# Side-chain changes in a minibinder against a Myroides histidine kinase

The starting design is a 64-residue minibinder modelled against a histidine kinase sequence from Myroides.

Target sequence: MGMISCSKHGLSGILSCMGQDLVDKIQLGEEVLSTSLCKIKVVMHIDIEDKLEFSYVLSLETKDRLKLADRYEISKDEDLTSLDSLYKSLGVICVRCFAEYQYKDAFKGFLIGAEVL

Starting design: GRPYTKEDIEKDRQLIELFFRRLRRDKGLSKARRRRKIRKFKRLMASPDFPEIKAKKFMKIFNN

The predicted pose of the binder on its target:
Amino acid sequence: MGMISCSKHGLSGILSCMGQDLVDKIQLGEEVLSTSLCKIKVVMHIDIEDKLEFSYVLSLETKDRLKLADRYEISKDEDLTSLDSLYKSLGVICVRCFAEYQYKDAFKGFLIGAEVL
Amino acid sequence: GRPYTKEDIEKDRQLIELFFRRLRRDKGLSKARRRRKIRKFKRLMASPDFPEIKAKKFMKIFNN
Repeated sequence: MGMISCSKHGLSGILSCMGQDLVDKIQLGEEVLSTSLCKIKVVMHIDIEDKLEFSYVLSLETKDRLKLADRYEISKDEDLTSLDSLYKSLGVICVRCFAEYQYKDAFKGFLIGAEVL
Repeated sequence: GRPYTKEDIEKDRQLIELFFRRLRRDKGLSKARRRRKIRKFKRLMASPDFPEIKAKKFMKIFNN
């Protein structure tokens, strides 16, 4: 996870595990319903025992529009391109902007693991 | 500091994919050394560095 220069907060950490449409709603102060969210999990298998795990939160609308799966298993280099649409859907938000967002409780449970990259 | 853009997200993705490829291809790496590299990589990607700085530090994970 990287850092940004936020106009409100100065130098701040970021969340890059969230769909751009959700980022836009948070920045505009619009309500997000928890029932309109989904989690997508990406598991990259290095070998039988070791793996990298990533979790992303998107709107159901974006997941349906882009025909994304609930879970991606990456076991070989060729599998990586299956993630192209998912990654193109992501945005960046300042963690302090997110923390101040009045509807952030709608994301409770969706961002667990997203902070471990 | 400059803002973190969608292009920077893509560069971070490229580092993740490169790490995945290189770690899978390094057949001589012990389990303990592999897990240490995974831990260092996770710490790197969580750091406040921009992707170009992360790329320099990334190379040190494999060159040491």

The binder's first helix lays Ile16, Phe19, Phe20 and Leu23 across a hydrophobic patch formed by target Met44, Ile46, Leu52, Phe54, Ile74 and Leu80. Arginines on that helix pair with target Asp77, while basic residues on the second helix face target Asp47, Glu49 and Asp50.

All structures and outcomes here are computed predictions, not measurements. Each candidate changes binder residues in the running best, initially the starting design, and is compared with it.

## p.Ile16Phe

Binder Ile16, in the first helix, rests on target Met44 and Phe54. Suppose p.Ile16Phe were present. Would the design be a poorer predicted binder?

Prediction: Yes, a poorer one. The ring also reaches target Leu52 and Leu117, but salt bridges from binder Arg24 to target Asp77 and binder Arg34 to target Asp50 disappear. The extra bulk may unsettle the wider fit. Ile16 stays.

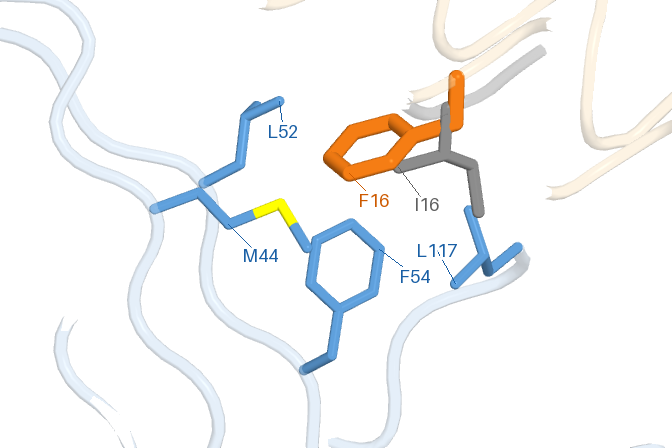
The p.Ile16Phe change, with the old side chain gray, the new one orange, and target Met44, Leu52, Phe54 and Leu117 blue. Dashes in these pictures mark polar contacts in a single prediction; the text goes by what most predictions agree on, which may be fewer bonds.

## p.Phe20Trp

Binder Phe20, a turn further along, lies against target Met44, His45, Ile46, Ile74 and Leu80. What verdict would you give p.Phe20Trp?

Prediction: Favourable; modelled binding goes up. Tryptophan leaves target Ile46 but extends to Ser75, Lys76 and Asp77 and hydrogen-bonds to the His45 backbone. Its broader ring and its NH donor, which phenylalanine lacks, probably explain the gain. The change is carried forward.

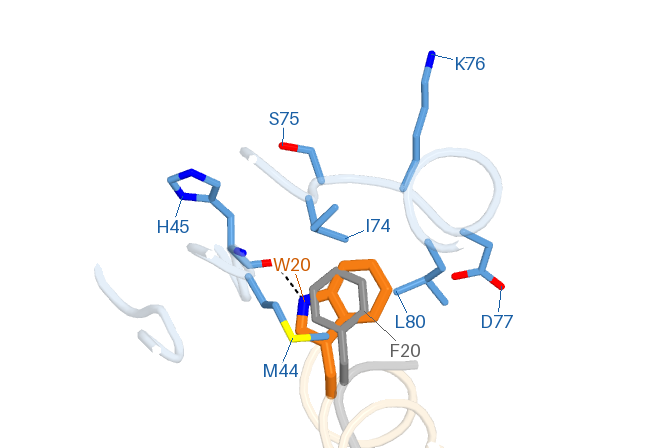
The p.Phe20Trp change among target Met44, His45, Ile74, Ser75, Lys76, Asp77 and Leu80.

## p.Lys40Arg

Binder Lys40, in the second helix, has no lasting contact with the target. Is the p.Lys40Arg variant predicted to bind more strongly?

Prediction: No, it appears comparable. Arginine keeps the charge and likewise stays off the target, which probably makes the swap immaterial. Lys40 stays.

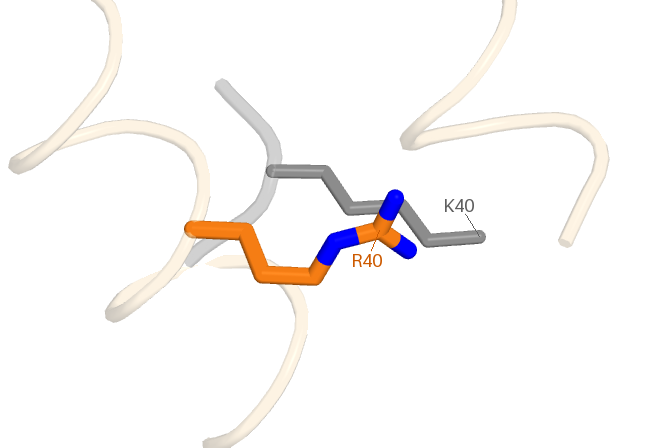
The p.Lys40Arg change, with no target residue near enough to draw.

## p.Trp20Ser

Binder Trp20 spans the target surface from Met44 and His45 to Ile74 and Leu80. With p.Trp20Ser, would you expect a poorer binder?

Prediction: Yes, a far poorer one. Serine only grazes target Met44, His45 and Ile46, and the hydrogen bond is gone. So small a side chain presumably leaves the hydrophobic site unfilled. Trp20 stays.

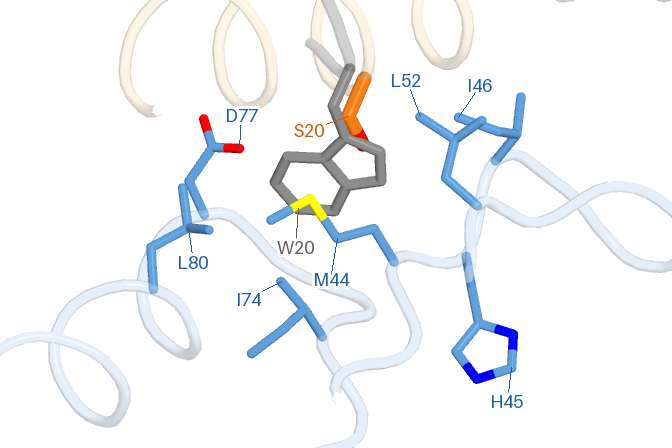
The p.Trp20Ser change near target Met44, His45, Ile46, Ile74 and Leu80.

## p.Leu23Met and p.Phe50Leu

Binder Leu23, in the first helix, touches target Ile46, while binder Phe50, in a loop, has no regular partner on the target. What verdict would you give p.Leu23Met with p.Phe50Leu?

Prediction: Strongly favourable; computed binding rises greatly. Met23 keeps the contact with target Ile46, Leu50 reaches target Gly2, and binder Arg35 and Ile38 settle against target Asp50. Flexible methionine or the smaller loop residue may let the binder seat better, but their contributions cannot be separated. Both are carried forward.

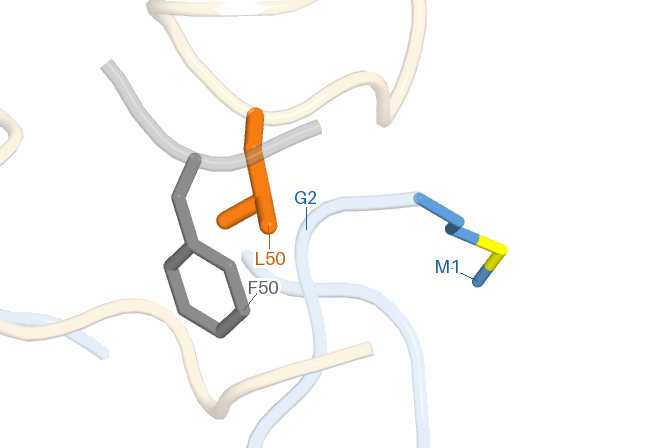
The p.Phe50Leu change beside target Met1 and Gly2.

## p.Trp20Phe

In the running best, Trp20 hydrogen-bonds to the backbone of target His45 and covers Met44, Ile74 through Asp77, and Leu80. Is the p.Trp20Phe variant predicted to bind more strongly?

Prediction: No, it appears to bind more weakly. Phenylalanine occupies the site but loses the hydrogen bond and the reach to target Lys76 and Asp77. Binder Lys6 also loses its hydrogen bonds to the target. An aromatic ring alone seems to supply only part of what tryptophan offers. Trp20 stays.

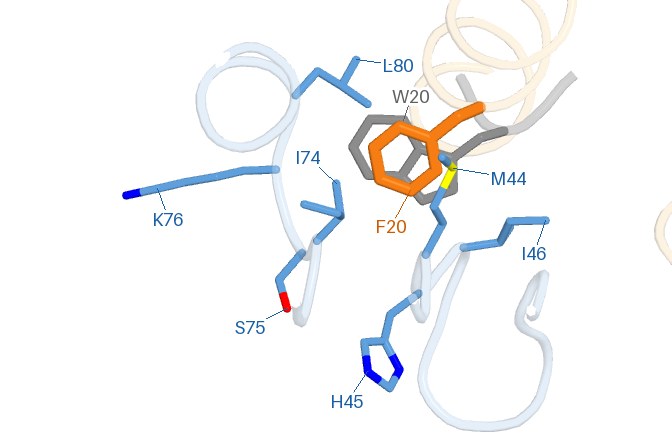
The p.Trp20Phe change among target Met44, His45, Ile46, Ile74 and Leu80.

## p.Arg34Asn

Binder Arg34, in the second helix, forms salt bridges with target Asp47 and Asp50. Suppose p.Arg34Asn were present. Would predicted binding be poorer?

Prediction: No, about as good as before. Asparagine gives up those bridges and merely brushes target Asp50. Ion pairs that compete with water often add little, which may apply here. Arg34 stays.

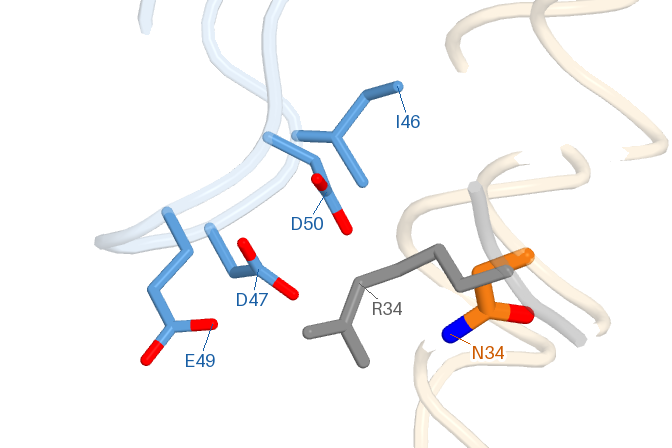
The p.Arg34Asn change facing target Ile46, Asp47, Glu49 and Asp50.

## p.Thr5Ser and p.Lys42Met

Binder Thr5, in the opening loop, skims target Val92, and binder Lys42, in the second helix, skims target Val116. How would you judge p.Thr5Ser with p.Lys42Met?

Prediction: Neutral; modelled binding is flat. Ser5 remains marginal, while Met42 meets target Leu52 and Phe54. The binder shifts and its opening loop trades contacts, so gains and losses may cancel. Neither change is kept.

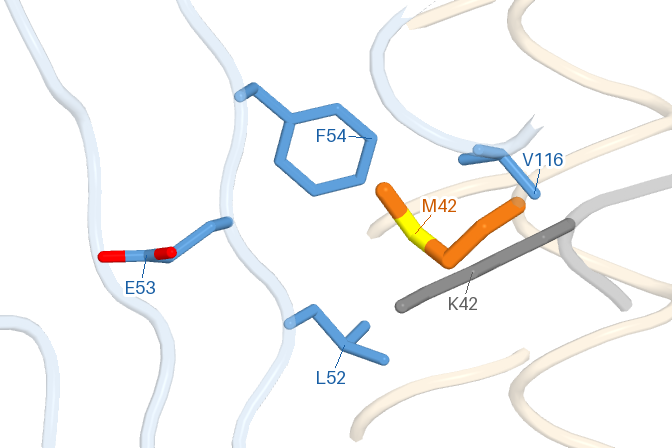
The p.Lys42Met change near target Leu52, Glu53, Phe54 and Val116.

## p.Lys6Gly

Binder Lys6, early in the first helix, hydrogen-bonds to the backbone of target Lys88 and Leu90. Is the p.Lys6Gly variant predicted to bind more strongly?

Prediction: No, it appears weaker. Glycine loses those bonds and makes only faint contact with target Val92. The missing side chain is the likely cause, though glycine may also loosen the helix. Lys6 stays.

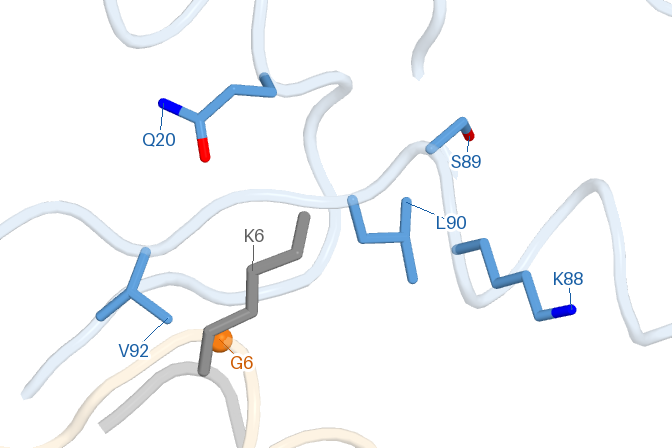
The p.Lys6Gly change near target Gln20, Lys88, Ser89, Leu90 and Val92.

## p.Asn64Gln

Asn64, at the binder's C-terminus, does not consistently touch the target. With p.Asn64Gln, would you expect a poorer binder?

Prediction: No, one about as good. Glutamine finds no partner either, so lengthening this amide probably leaves the interface alone. Asn64 stays.

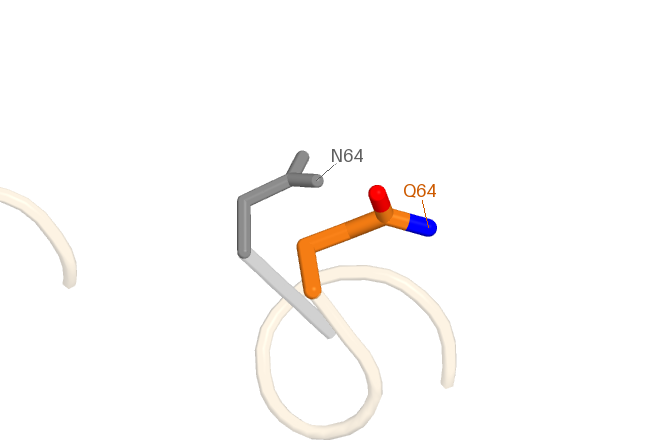
The p.Asn64Gln change, with no target residue close enough to show.

## p.Arg21Asp

Binder Arg21, in the first helix, lies against target Asp77 in a salt bridge. What verdict would you give p.Arg21Asp?

Prediction: Neutral; computed binding holds level. The new aspartate puts a like charge near target Asp77, which also loses contact with binder Trp20. Binder Lys42 gains a hydrogen bond to the backbone of target Leu117, but the contacts do not clearly explain the tolerance. Arg21 stays.

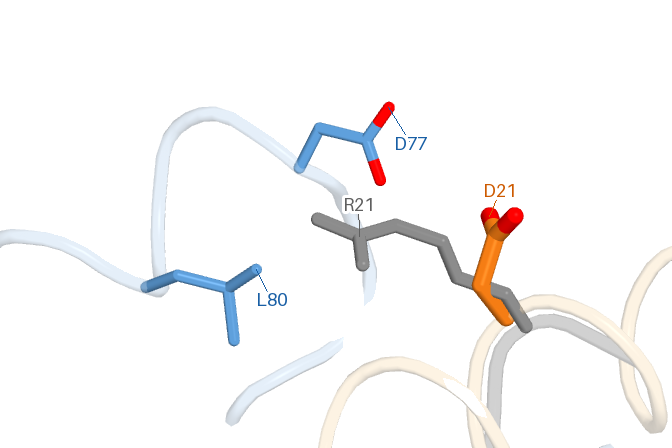
The p.Arg21Asp change beside target Asp77 and Leu80.

## p.Tyr4Phe

Binder Tyr4, in the opening loop, rests on target Gly2, Ile14 and Val92 and shares a backbone hydrogen bond with target Met3. Is the p.Tyr4Phe variant predicted to bind more strongly?

Prediction: No, it appears to bind more weakly. Phenylalanine keeps every contact except target Gly2. The tyrosine hydroxyl may extend the ring's fit against the target's N-terminus. Tyr4 stays.

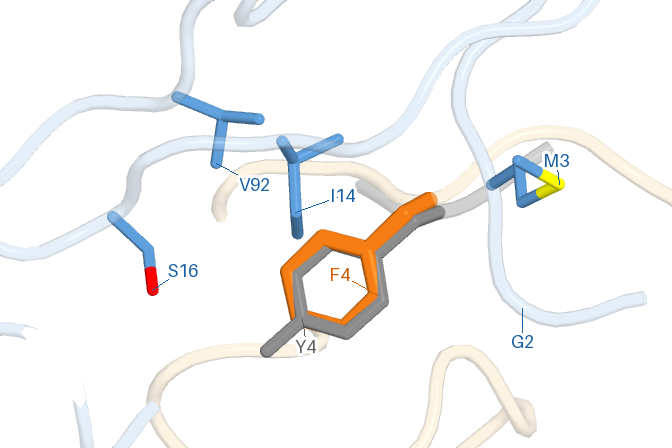
The p.Tyr4Phe change among target Gly2, Met3, Ile14, Ser16 and Val92.

## p.Arg34Met

Binder Arg34 pairs with Asp47 and Asp50 in the target's acidic loop. Suppose p.Arg34Met were present. Would predicted binding suffer?

Prediction: No, it is about as good as before. Methionine leans on target Ile46 and Asp50, while binder Lys31 takes over the salt bridges. Since asparagine is tolerated too, charge at this position seems dispensable. Arg34 stays.

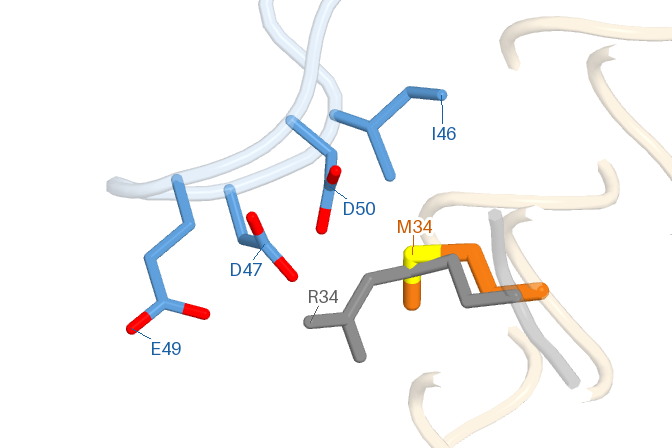
The p.Arg34Met change facing target Ile46, Asp47, Glu49 and Asp50.

## p.Ile38Phe and p.Lys42Leu

In the binder's second helix, Ile38 contacts target Ile46 and Asp50, and Lys42 grazes target Val116. How would you judge p.Ile38Phe with p.Lys42Leu?

Prediction: Unfavourable; modelled binding goes down. Phe38 sits on target Ile46 and Leu52, Leu42 makes no lasting contact, and binder Arg35 loses its salt bridge to target Glu49. The helix may fit the acidic loop less well, though neither change can be blamed alone. Both are dropped.

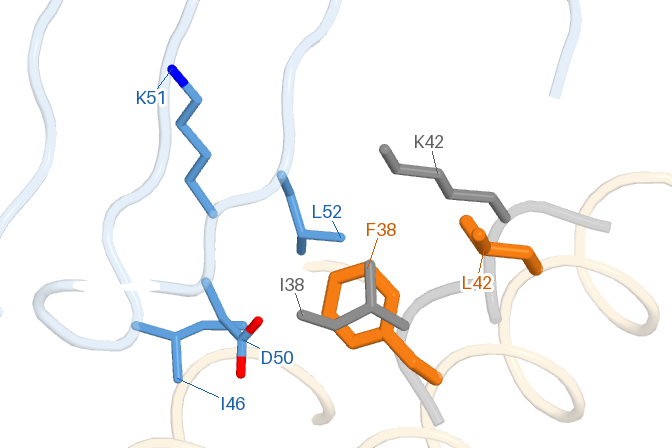
The p.Ile38Phe and p.Lys42Leu changes near target Ile46, Asp50, Lys51 and Leu52.

## p.Arg24Lys

Binder Arg24, late in the first helix, touches target Ile46 and forms a salt bridge with target Asp77. Is the p.Arg24Lys variant predicted to bind more strongly?

Prediction: No, it appears comparable. Lysine still touches target Ile46 and exchanges the bridge for a hydrogen bond to the backbone of target Ser75, plausibly an even trade. Arg24 stays.

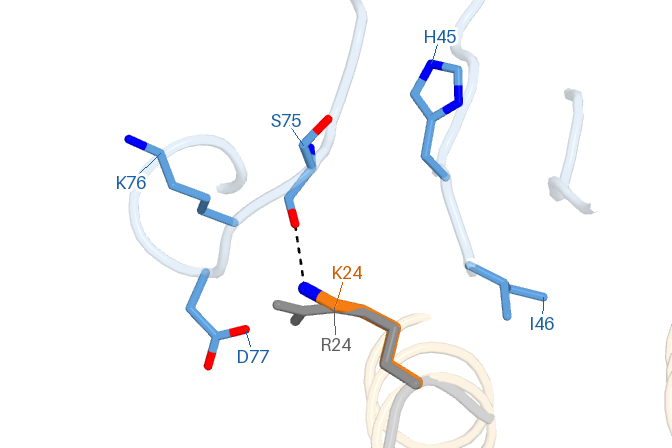
The p.Arg24Lys change near target His45, Ile46, Ser75, Lys76 and Asp77.

## p.Phe58Leu

Binder Phe58, in the third helix, has no persistent contact with the target. With p.Phe58Leu, would you expect a poorer binder?

Prediction: No, a better one. Leucine also stays off the target, although binder Arg34 gains contact with target Ile46. Direct contacts do not explain the gain, which might come from altered packing within the binder. The change is carried forward.

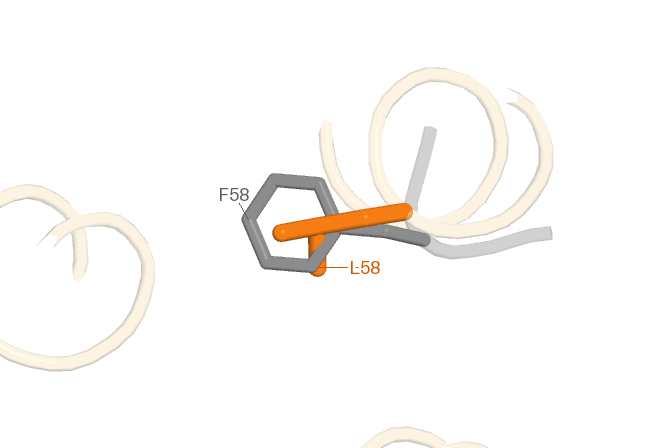
The p.Phe58Leu change, with no target residue near enough to draw.

## p.Arg21Asn

Binder Arg21 holds its salt bridge with target Asp77 in the running best. What verdict would you give p.Arg21Asn?

Prediction: Neutral; computed binding is flat. Asparagine hydrogen-bonds to target Asp77 instead. Because even aspartate is tolerated here, the position probably contributes little. Arg21 stays.

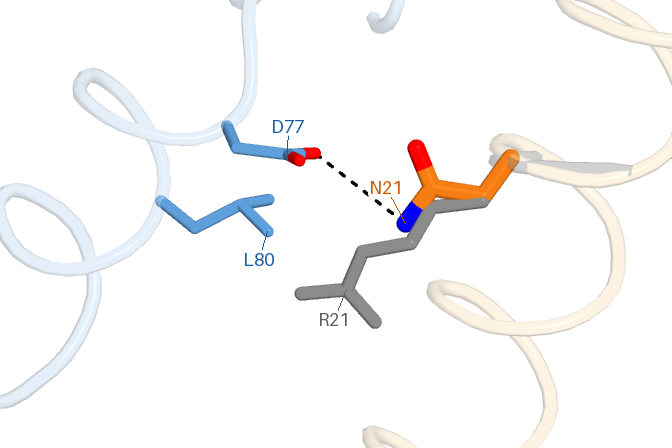
The p.Arg21Asn change beside target Asp77 and Leu80.

## p.Phe41Val and p.Asp49Gly

Binder Phe41, in the second helix, brushes target Leu52, and binder Asp49, in the following loop, brushes target Gly2. Is the variant with p.Phe41Val and p.Asp49Gly predicted to bind more strongly?

Prediction: No, it appears weaker. Val41 loses touch with the target, Gly49 only skims target Met1 and Gly2, and binder Arg34 no longer rests on target Ile46 and Asp50. Poorer internal packing or a looser loop could be responsible. Neither change is kept.

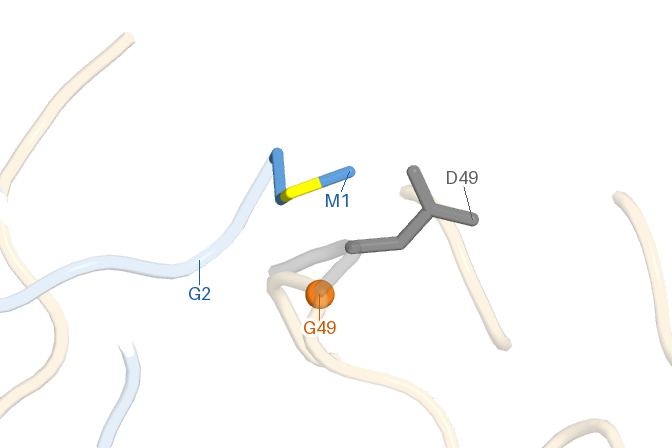
The p.Asp49Gly change beside target Met1 and Gly2.

## What this target wants from a binder

The overall best design carries p.Phe20Trp, p.Leu23Met, p.Phe50Leu and p.Phe58Leu. Its predicted binding is far better than that of the starting design, and its interface is modelled with confidence.

Final design: GRPYTKEDIEKDRQLIELFWRRMRRDKGLSKARRRRKIRKFKRLMASPDLPEIKAKKLMKIFNN

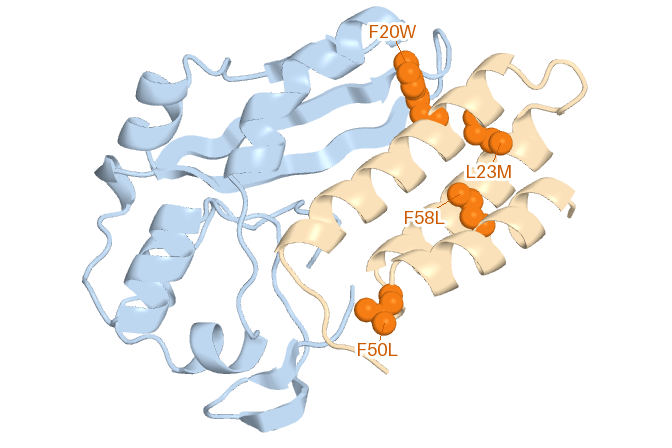
The final complex, with the target pale blue, the binder pale orange and side chains that differ from the start as orange spheres.

The predictions favour tryptophan at binder position 20, where it covers the target's hydrophobic patch and hydrogen-bonds to the backbone of target His45. Phenylalanine does worse there, and serine far worse. They also favour isoleucine over bulkier phenylalanine at binder position 16, tyrosine over phenylalanine at 4, and a lysine at 6 that reaches the target backbone. Binder Met23 and Leu50 are favoured as a pair, and Leu58 seems to help from outside the interface.

The binder's basic residues complement the target's acidic loops, but individual salt bridges appear less important: binder positions 21 and 34 tolerate losing their positive charge, and 24 accepts lysine. The predictions argue against glycine at binder position 6 and against combining p.Ile38Phe with p.Lys42Leu or p.Phe41Val with p.Asp49Gly, both of which cost the second helix contacts with the target loop around Asp50.